Editing a minibinder against a Dyadobacter RimI-like enzyme

The target is a Dyadobacter enzyme resembling RimI, the acetylase of ribosomal protein S18. Its binding site combines exposed strand residues, loops containing glycine and proline, and helices bearing both charged and hydrophobic side chains.

Target sequence: MNEPIKLIIAGSEAHFEDGKKLFREYAASLPIDLAFQRFEEELDTVREQYGPPSGGLMLAYAGERAVGCAGVRSKGAGIAELKRMYVQPDFRGHKLGKLLLEQSVAIAKDLGYEKLRLDTLASMTGARRLYESFGFEVIPAYYVNPHADAIYMEKVLSDSV

Starting minibinder, 63 residues: MSERELRRIREIIEIFERLMEVYAEMRRVARNNGGSPEGRRELRRLMRRFRFFYRVYLAALNQ

The binder's first helix starts out against target Ser12, Glu13, Arg47 and Pro53, while its second lies across target Ile9, Pro52, Ile107, Asp110 and Leu111. Every edit is made in the binder, and each mutant is compared with the template, meaning the best design so far. All structures and binding effects described here come from computation, not from experiment.

What does Phe52→Val do, in the binder's second helix, where the ring rests on target Ile9, Gly56, Ile107 and Leu111?

Prediction: The mutant is predicted to bind about as well, and the template stays. Val52 keeps target Leu111 and picks up Asp110 but gives up the ring's other partners, and binder Arg55 comes off target Ile9. The contacts do not explain why these losses cost so little.

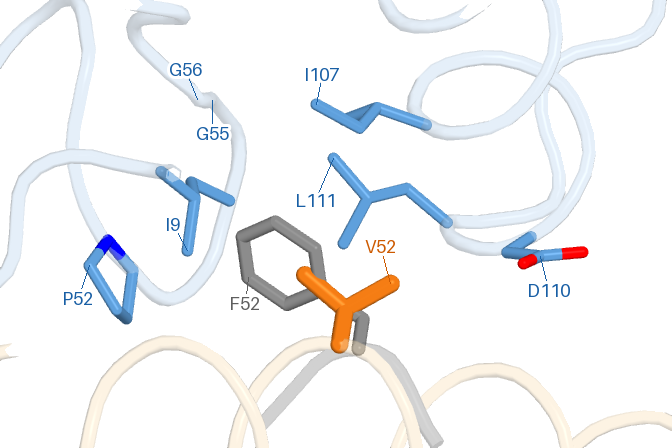
Phe52→Val near target Ile9, Gly56, Ile107, Asp110 and Leu111, with the old side chain gray, the new one orange and target residues blue. The close-ups each come from a single predicted structure, whose polar contacts are dashed; the text goes by what most predictions agree on, which may be fewer bonds.

How does Asn33→Asp fare, at a binder loop position with no lasting target contact?

Prediction: Binding is predicted to be essentially unchanged, so Asn33 remains. The aspartate also stays clear of the target, probably leaving its charge too far away to matter.

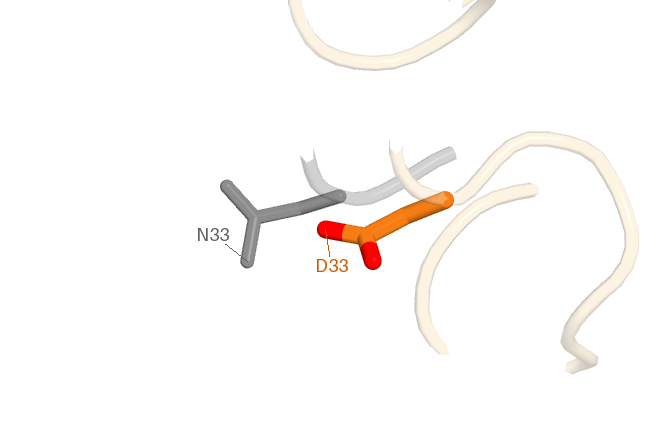
Asn33→Asp, with no target residue close enough to show.

What follows from Val56→Ile, which enlarges a second-helix side chain lying against target Ile9?

Prediction: This mutant is predicted to bind far worse and is dropped. It has no reliable placement on the target, so there are no new contacts to show why one extra carbon is so costly in this template.

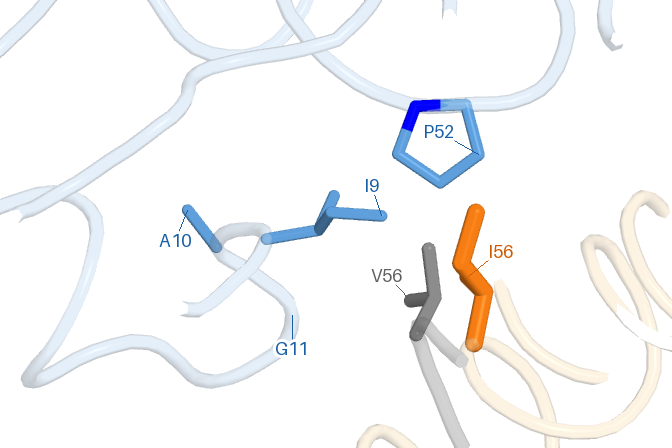
Val56→Ile beside target Ile9, Ala10, Gly11 and Pro52.

What about Arg49→Ile, in the second helix, where the old residue hydrogen-bonds to the backbone of target Leu111 and, through its own backbone, to that of Asp110?

Prediction: It is predicted to bind far worse, and Arg49 is kept. No dependable bound structure emerges. Isoleucine's side chain cannot donate a hydrogen bond, so it may be a poor partner for this exposed stretch of target backbone.

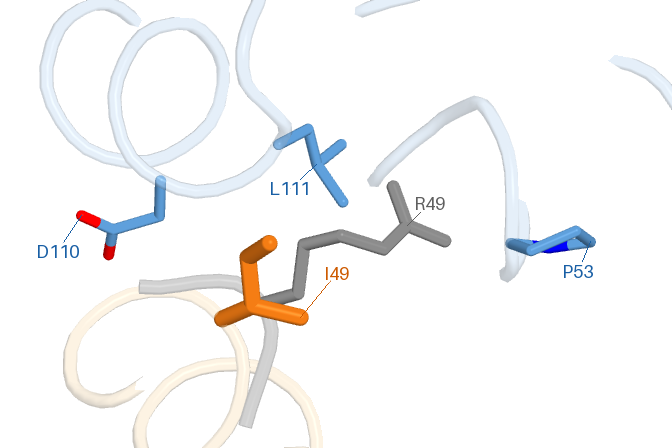
Arg49→Ile near target Pro53, Asp110 and Leu111.

What is the effect of Ala60→Tyr, late in the second helix, where the alanine sits against target Gly11?

Prediction: The tyrosine mutant is predicted to bind far worse and is set aside. Its position on the target is uncertain. A plausible reason is that a large, rigid ring cannot fit where the helix passes close to the target loop.

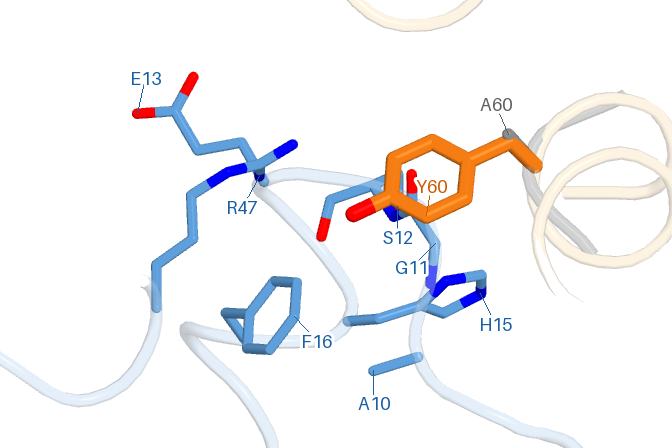
Ala60→Tyr, overlaid on the template's pose, near target Gly11, Ser12, Glu13 and His15.

How does binding respond to Arg51→Val, where the second-helix arginine forms a salt bridge with target Asp110?

Prediction: The mutant is predicted to bind worse, leaving the template as it is. No clear binding arrangement is found. Losing the charge pair is a likely cause, and valine's weak preference for helices may add to it.

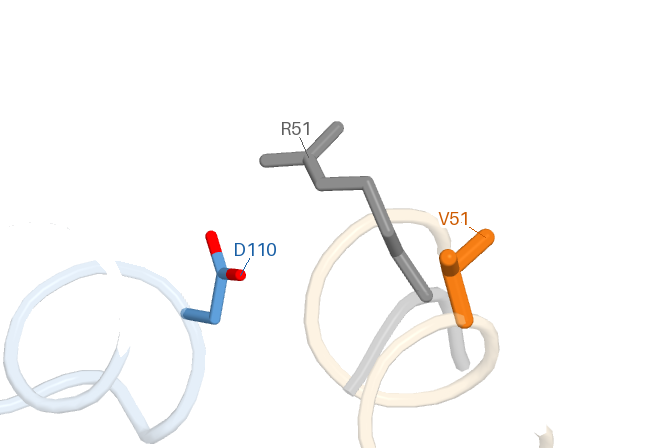
Arg51→Val beside target Asp110.

What happens with Ala59→Ile, where the second-helix alanine only grazes target Ile8, Ile9, Gly11 and His15?

Prediction: With isoleucine here, the design is predicted to bind far worse, so Ala59 stays. The mutant cannot be placed with confidence. Light contact need not mean spare room, and a branched side chain may crowd these neighbors.

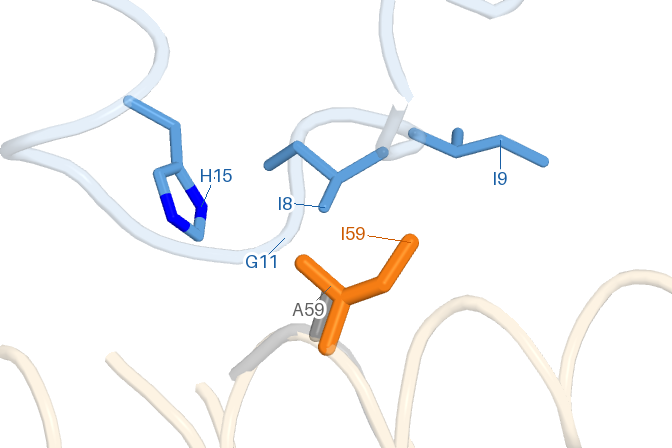
Ala59→Ile, overlaid on the template's pose, among target Ile8, Ile9, Gly11 and His15.

What does Glu11→Asp do in the first helix, where the glutamate touches target Ser12 and Glu13, hydrogen-bonds to the Glu13 backbone and pairs with Arg47?

Prediction: It is predicted to bind better and becomes the template. Asp11 retains the hydrogen bond and salt bridge but, unlike the glutamate, does not hold its negative charge close to that of target Glu13. Binder Arg7 also gains packing against target Glu13, and binder Ile15 against target Pro52. The shorter acid appears to keep the attraction while easing the repulsion.

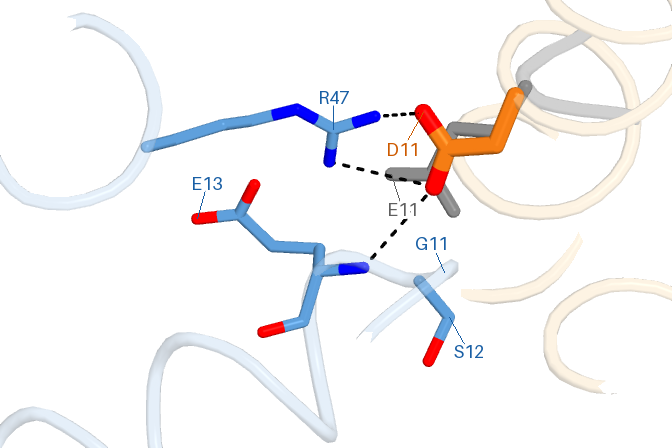
Glu11→Asp near target Gly11, Ser12, Glu13 and Arg47.

With binder Asp11 in place, how does Val56→Ile fare, now that the valine touches both target Ile9 and Pro52?

Prediction: Once more the mutant is predicted to bind far worse, and it is not carried forward. No trustworthy complex is available to explain the loss. Asp11 alone evidently does not make this edit tolerable.

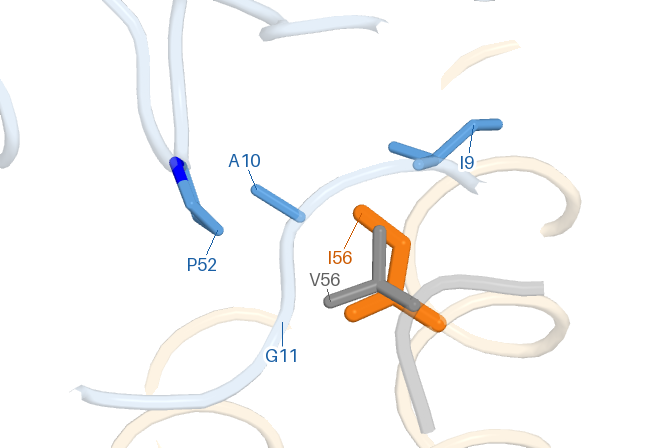
Val56→Ile in the Asp11 template, beside target Ile9, Ala10, Gly11 and Pro52.

What comes of Asp11→Leu + Arg48→Phe + Phe52→Met + Arg55→Trp? In the template, binder Asp11 bonds to target Arg47 and the Glu13 backbone. On the second helix, Arg48 touches target Asp110 and pairs with Asp159, Phe52 covers target Ile9, Gly56, Ile107 and Leu111, and Arg55 lies on target Ile9 and hydrogen-bonds to Gln103.

Prediction: The combination is predicted to bind far worse and is discarded. It settles into no convincing pose. Replacing three charged residues with hydrophobic ones probably sacrifices useful polar contacts, but no single edit can be blamed.

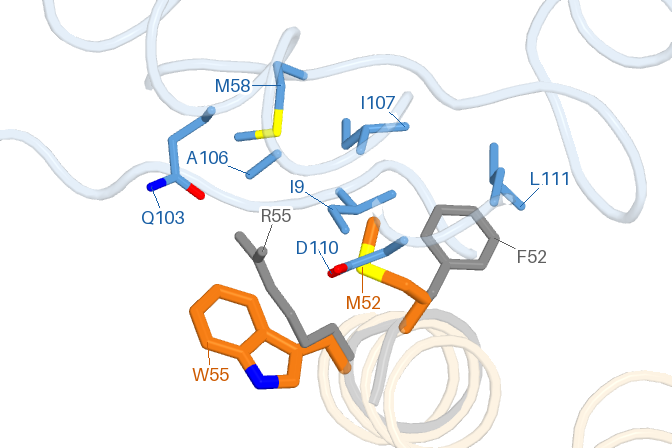
Phe52→Met + Arg55→Trp, overlaid on the template's pose, near target Ile9, Gln103, Ile107 and Leu111.

What does Ala60→Ile do, where the binder's methyl group meets target Gly11?

Prediction: This mutant is predicted to bind better, so Ile60 joins Asp11 in the template. The isoleucine touches target Ser12 as well as Gly11, although binder Arg49 loses its hydrogen bond to the target Leu111 backbone. A medium-sized aliphatic side chain seems to cover more of the loop than alanine without the bulk of tyrosine.

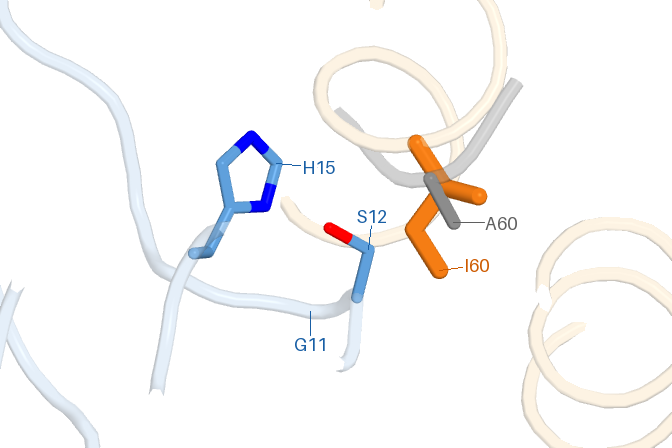
Ala60→Ile beside target Gly11, Ser12 and His15.

How about Arg18→Leu, where the first-helix arginine leans on target Pro52 and Pro53?

Prediction: The two designs are predicted to bind about equally, and Arg18 stays. Leu18 touches the same prolines, and binder Arg49 regains its bond to the target Leu111 backbone. The proline contact probably depends on nonpolar carbon atoms, which either side chain supplies.

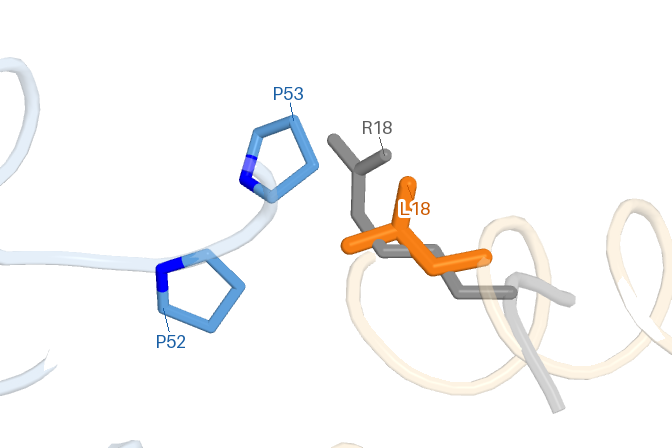
Arg18→Leu against target Pro52 and Pro53.

What follows from Asp11→Asn, where the aspartate touches target Ser12, hydrogen-bonds to the Glu13 backbone and forms a salt bridge with Arg47?

Prediction: The amide version is predicted to bind worse, so Asp11 is retained. Asn11 hydrogen-bonds to target Arg47 and the Gly11 backbone. Binder Ala59 comes off target Ile8, and binder Ile60 off target Ser12, while the gains include a salt bridge from binder Arg7 to target Glu13. Since the two side chains are similar in size, the result suggests that the negative charge facing target Arg47 matters.

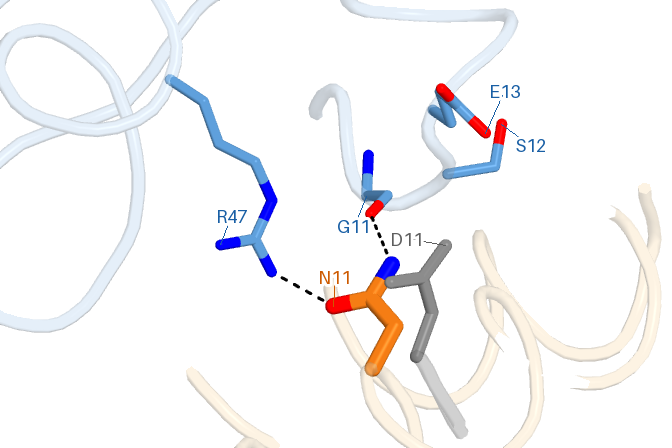
Asp11→Asn near target Gly11, Ser12, Glu13 and Arg47.

What is the effect of Arg7→Gln + Arg40→Gln + Phe53→Tyr + Val56→Ile? On the binder's first helix, Arg7 now only brushes target Glu13. On the second, Arg40 has no steady target partner, Phe53 rests on target Pro52 and Pro53, and Val56 on target Ile9 and Pro52.

Prediction: The mutant is predicted to bind better, and all four edits enter the template. Gln7 lies against target Glu13, Gln40 remains free, Tyr53 touches target Pro52, and Ile56 keeps the valine's partners. Binder Arg49 gains hydrogen bonds to the target backbone at Pro53 and Leu111, while binder Ile15 loses its packing with target Pro52 and binder Arg48 its salt bridge to target Asp159. No edit can be credited separately. The accompanying changes apparently allow Ile56, which fares badly alone, but the contacts do not reveal how.

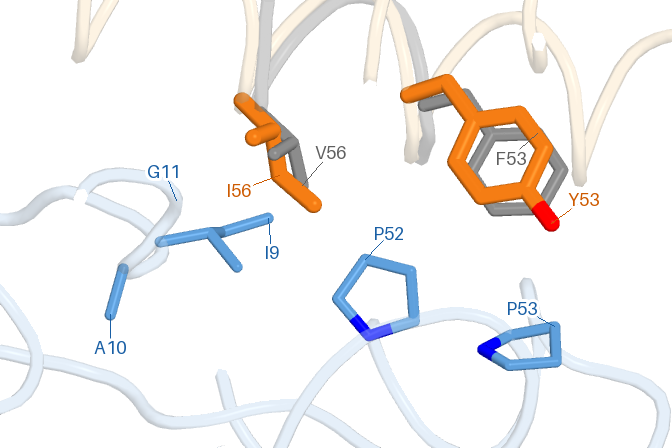
Phe53→Tyr + Val56→Ile near target Ile9, Gly11, Pro52 and Pro53.

What does Met20→Arg do, at a first-helix position that makes no sustained contact with the target?

Prediction: It is predicted to bind much as the template does and is not adopted. Arg20 finds no target partner either, which probably explains the lack of effect.

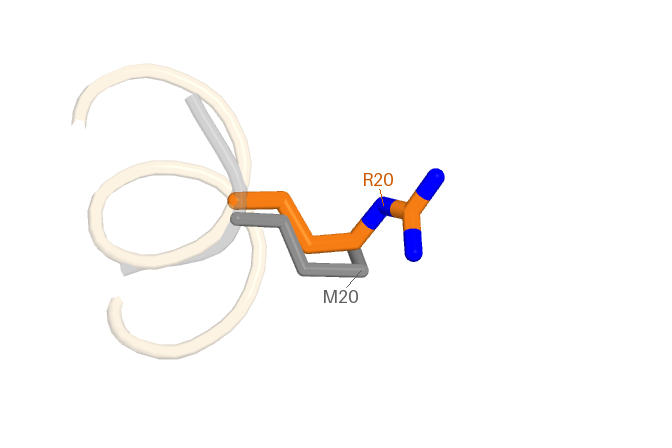
Met20→Arg, with no target residue near enough to draw.

How does Glu14→Asp + Ile15→Leu + Arg48→His + Ile56→Val fare? On the binder's first helix, Glu14 forms a salt bridge with target Arg47 and Ile15 just reaches target Pro52. On the second, Arg48 touches target Asp110, and Ile56 touches target Ile9 and Pro52.

Prediction: This mutant is predicted to bind far worse, and the template stands. The binder shifts on the target. Asp14 keeps the salt bridge, Leu15 meets target Gly11, His48 scarcely reaches target Asp110, and Val56 holds only target Ile9. Binder Arg51 loses its salt bridge to target Asp110, binder Arg18 leaves target Pro53, and binder Asp11 nears the like charge of target Glu13. The shift may account for the loss, though its cause cannot be assigned to one edit.

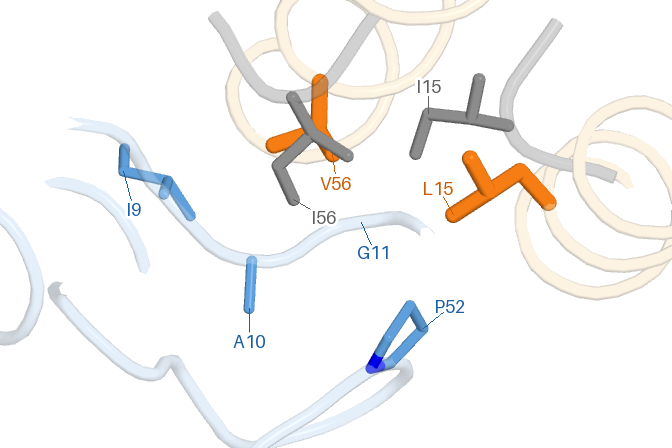
Ile15→Leu + Ile56→Val near target Ile9, Ala10, Gly11 and Pro52.

What happens with Val22→Thr, where the first-helix valine has no regular contact with the target?

Prediction: Predicted binding is about the same, so Val22 stays. Threonine has a similar shape and also stays off the interface, so its hydroxyl probably makes little difference to the target.

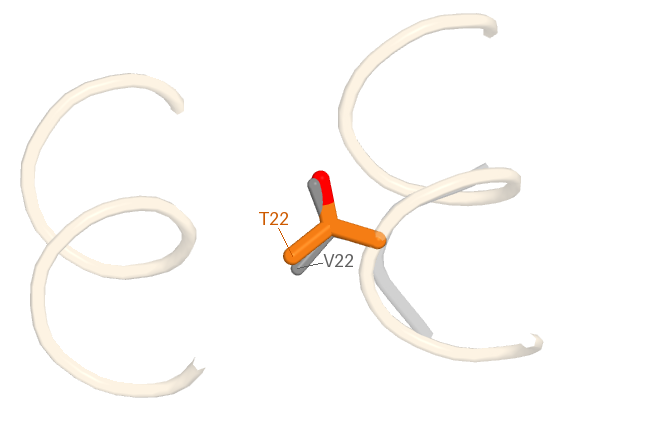
Val22→Thr, with no target residue close enough to appear.

What comes of Phe52→Trp, where the binder's phenyl ring lies over target Ile9, Gly56, Ile107 and Leu111?

Prediction: The tryptophan mutant is predicted to bind far worse, and Phe52 is kept. Trp52 retains target Leu111 but trades the other partners for target Pro52, Gly55 and Asp110, and binder Asp11 comes near the negative charge of target Glu13. Because the smaller valine gives up the same partners at little cost in the starting design, excess bulk is a likelier cause than lost packing alone.

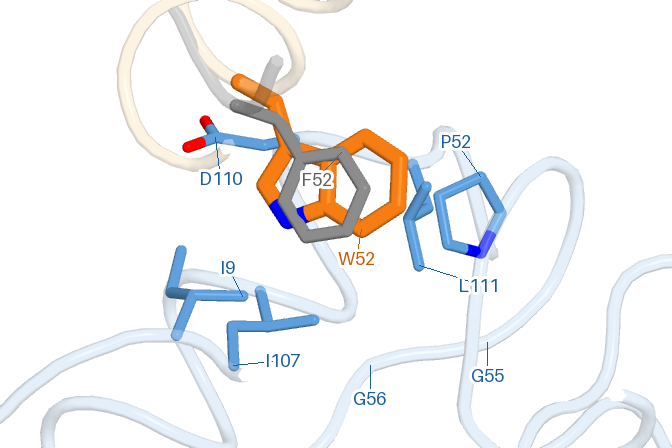
Phe52→Trp among target Ile9, Pro52, Gly55, Gly56, Ile107, Asp110 and Leu111.

The best design overall carries Arg7→Gln + Glu11→Asp + Arg40→Gln + Phe53→Tyr + Val56→Ile + Ala60→Ile. It is predicted to bind far better than the starting design, and its interface is modelled with confidence.

Final sequence: MSERELQRIRDIIEIFERLMEVYAEMRRVARNNGGSPEGQRELRRLMRRFRFYYRIYLAILNQ

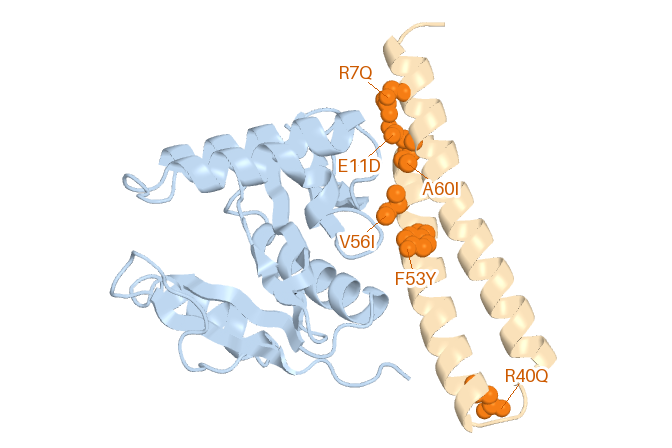
The whole final complex, with the target pale blue, the binder pale orange and side chains that differ from the start as orange spheres.

What does this target want from a binder? The predictions favor a closely fitted hydrophobic face on the second helix. Binder Phe52 covers target Ile9, Gly56, Ile107 and Leu111, where valine is tolerated but tryptophan is not. By the target's Ile8 to Ser12 stretch, they favor a small alanine at binder position 59 and an aliphatic isoleucine at 60. Position 56 sets a branched hydrophobic side chain against target Ile9 and Pro52, with isoleucine favored only in the company of binder Gln7, Gln40 and Tyr53.

Around that face, the predictions favor well-placed polar groups. Binder position 11 does best with a short acid that reaches target Arg47 while avoiding the charge of target Glu13. Binder Arg49 supplies hydrogen bonds to the target backbone, and binder Arg51 pairs with target Asp110. Position 18 accepts arginine or leucine against the target prolines, and the single edits away from the interface change little. The things to avoid, by these predictions, are oversized side chains at binder positions 52, 59 and 60, isoleucine introduced alone at 56, a neutral residue at 11, and branched hydrophobic replacements for Arg49 and Arg51.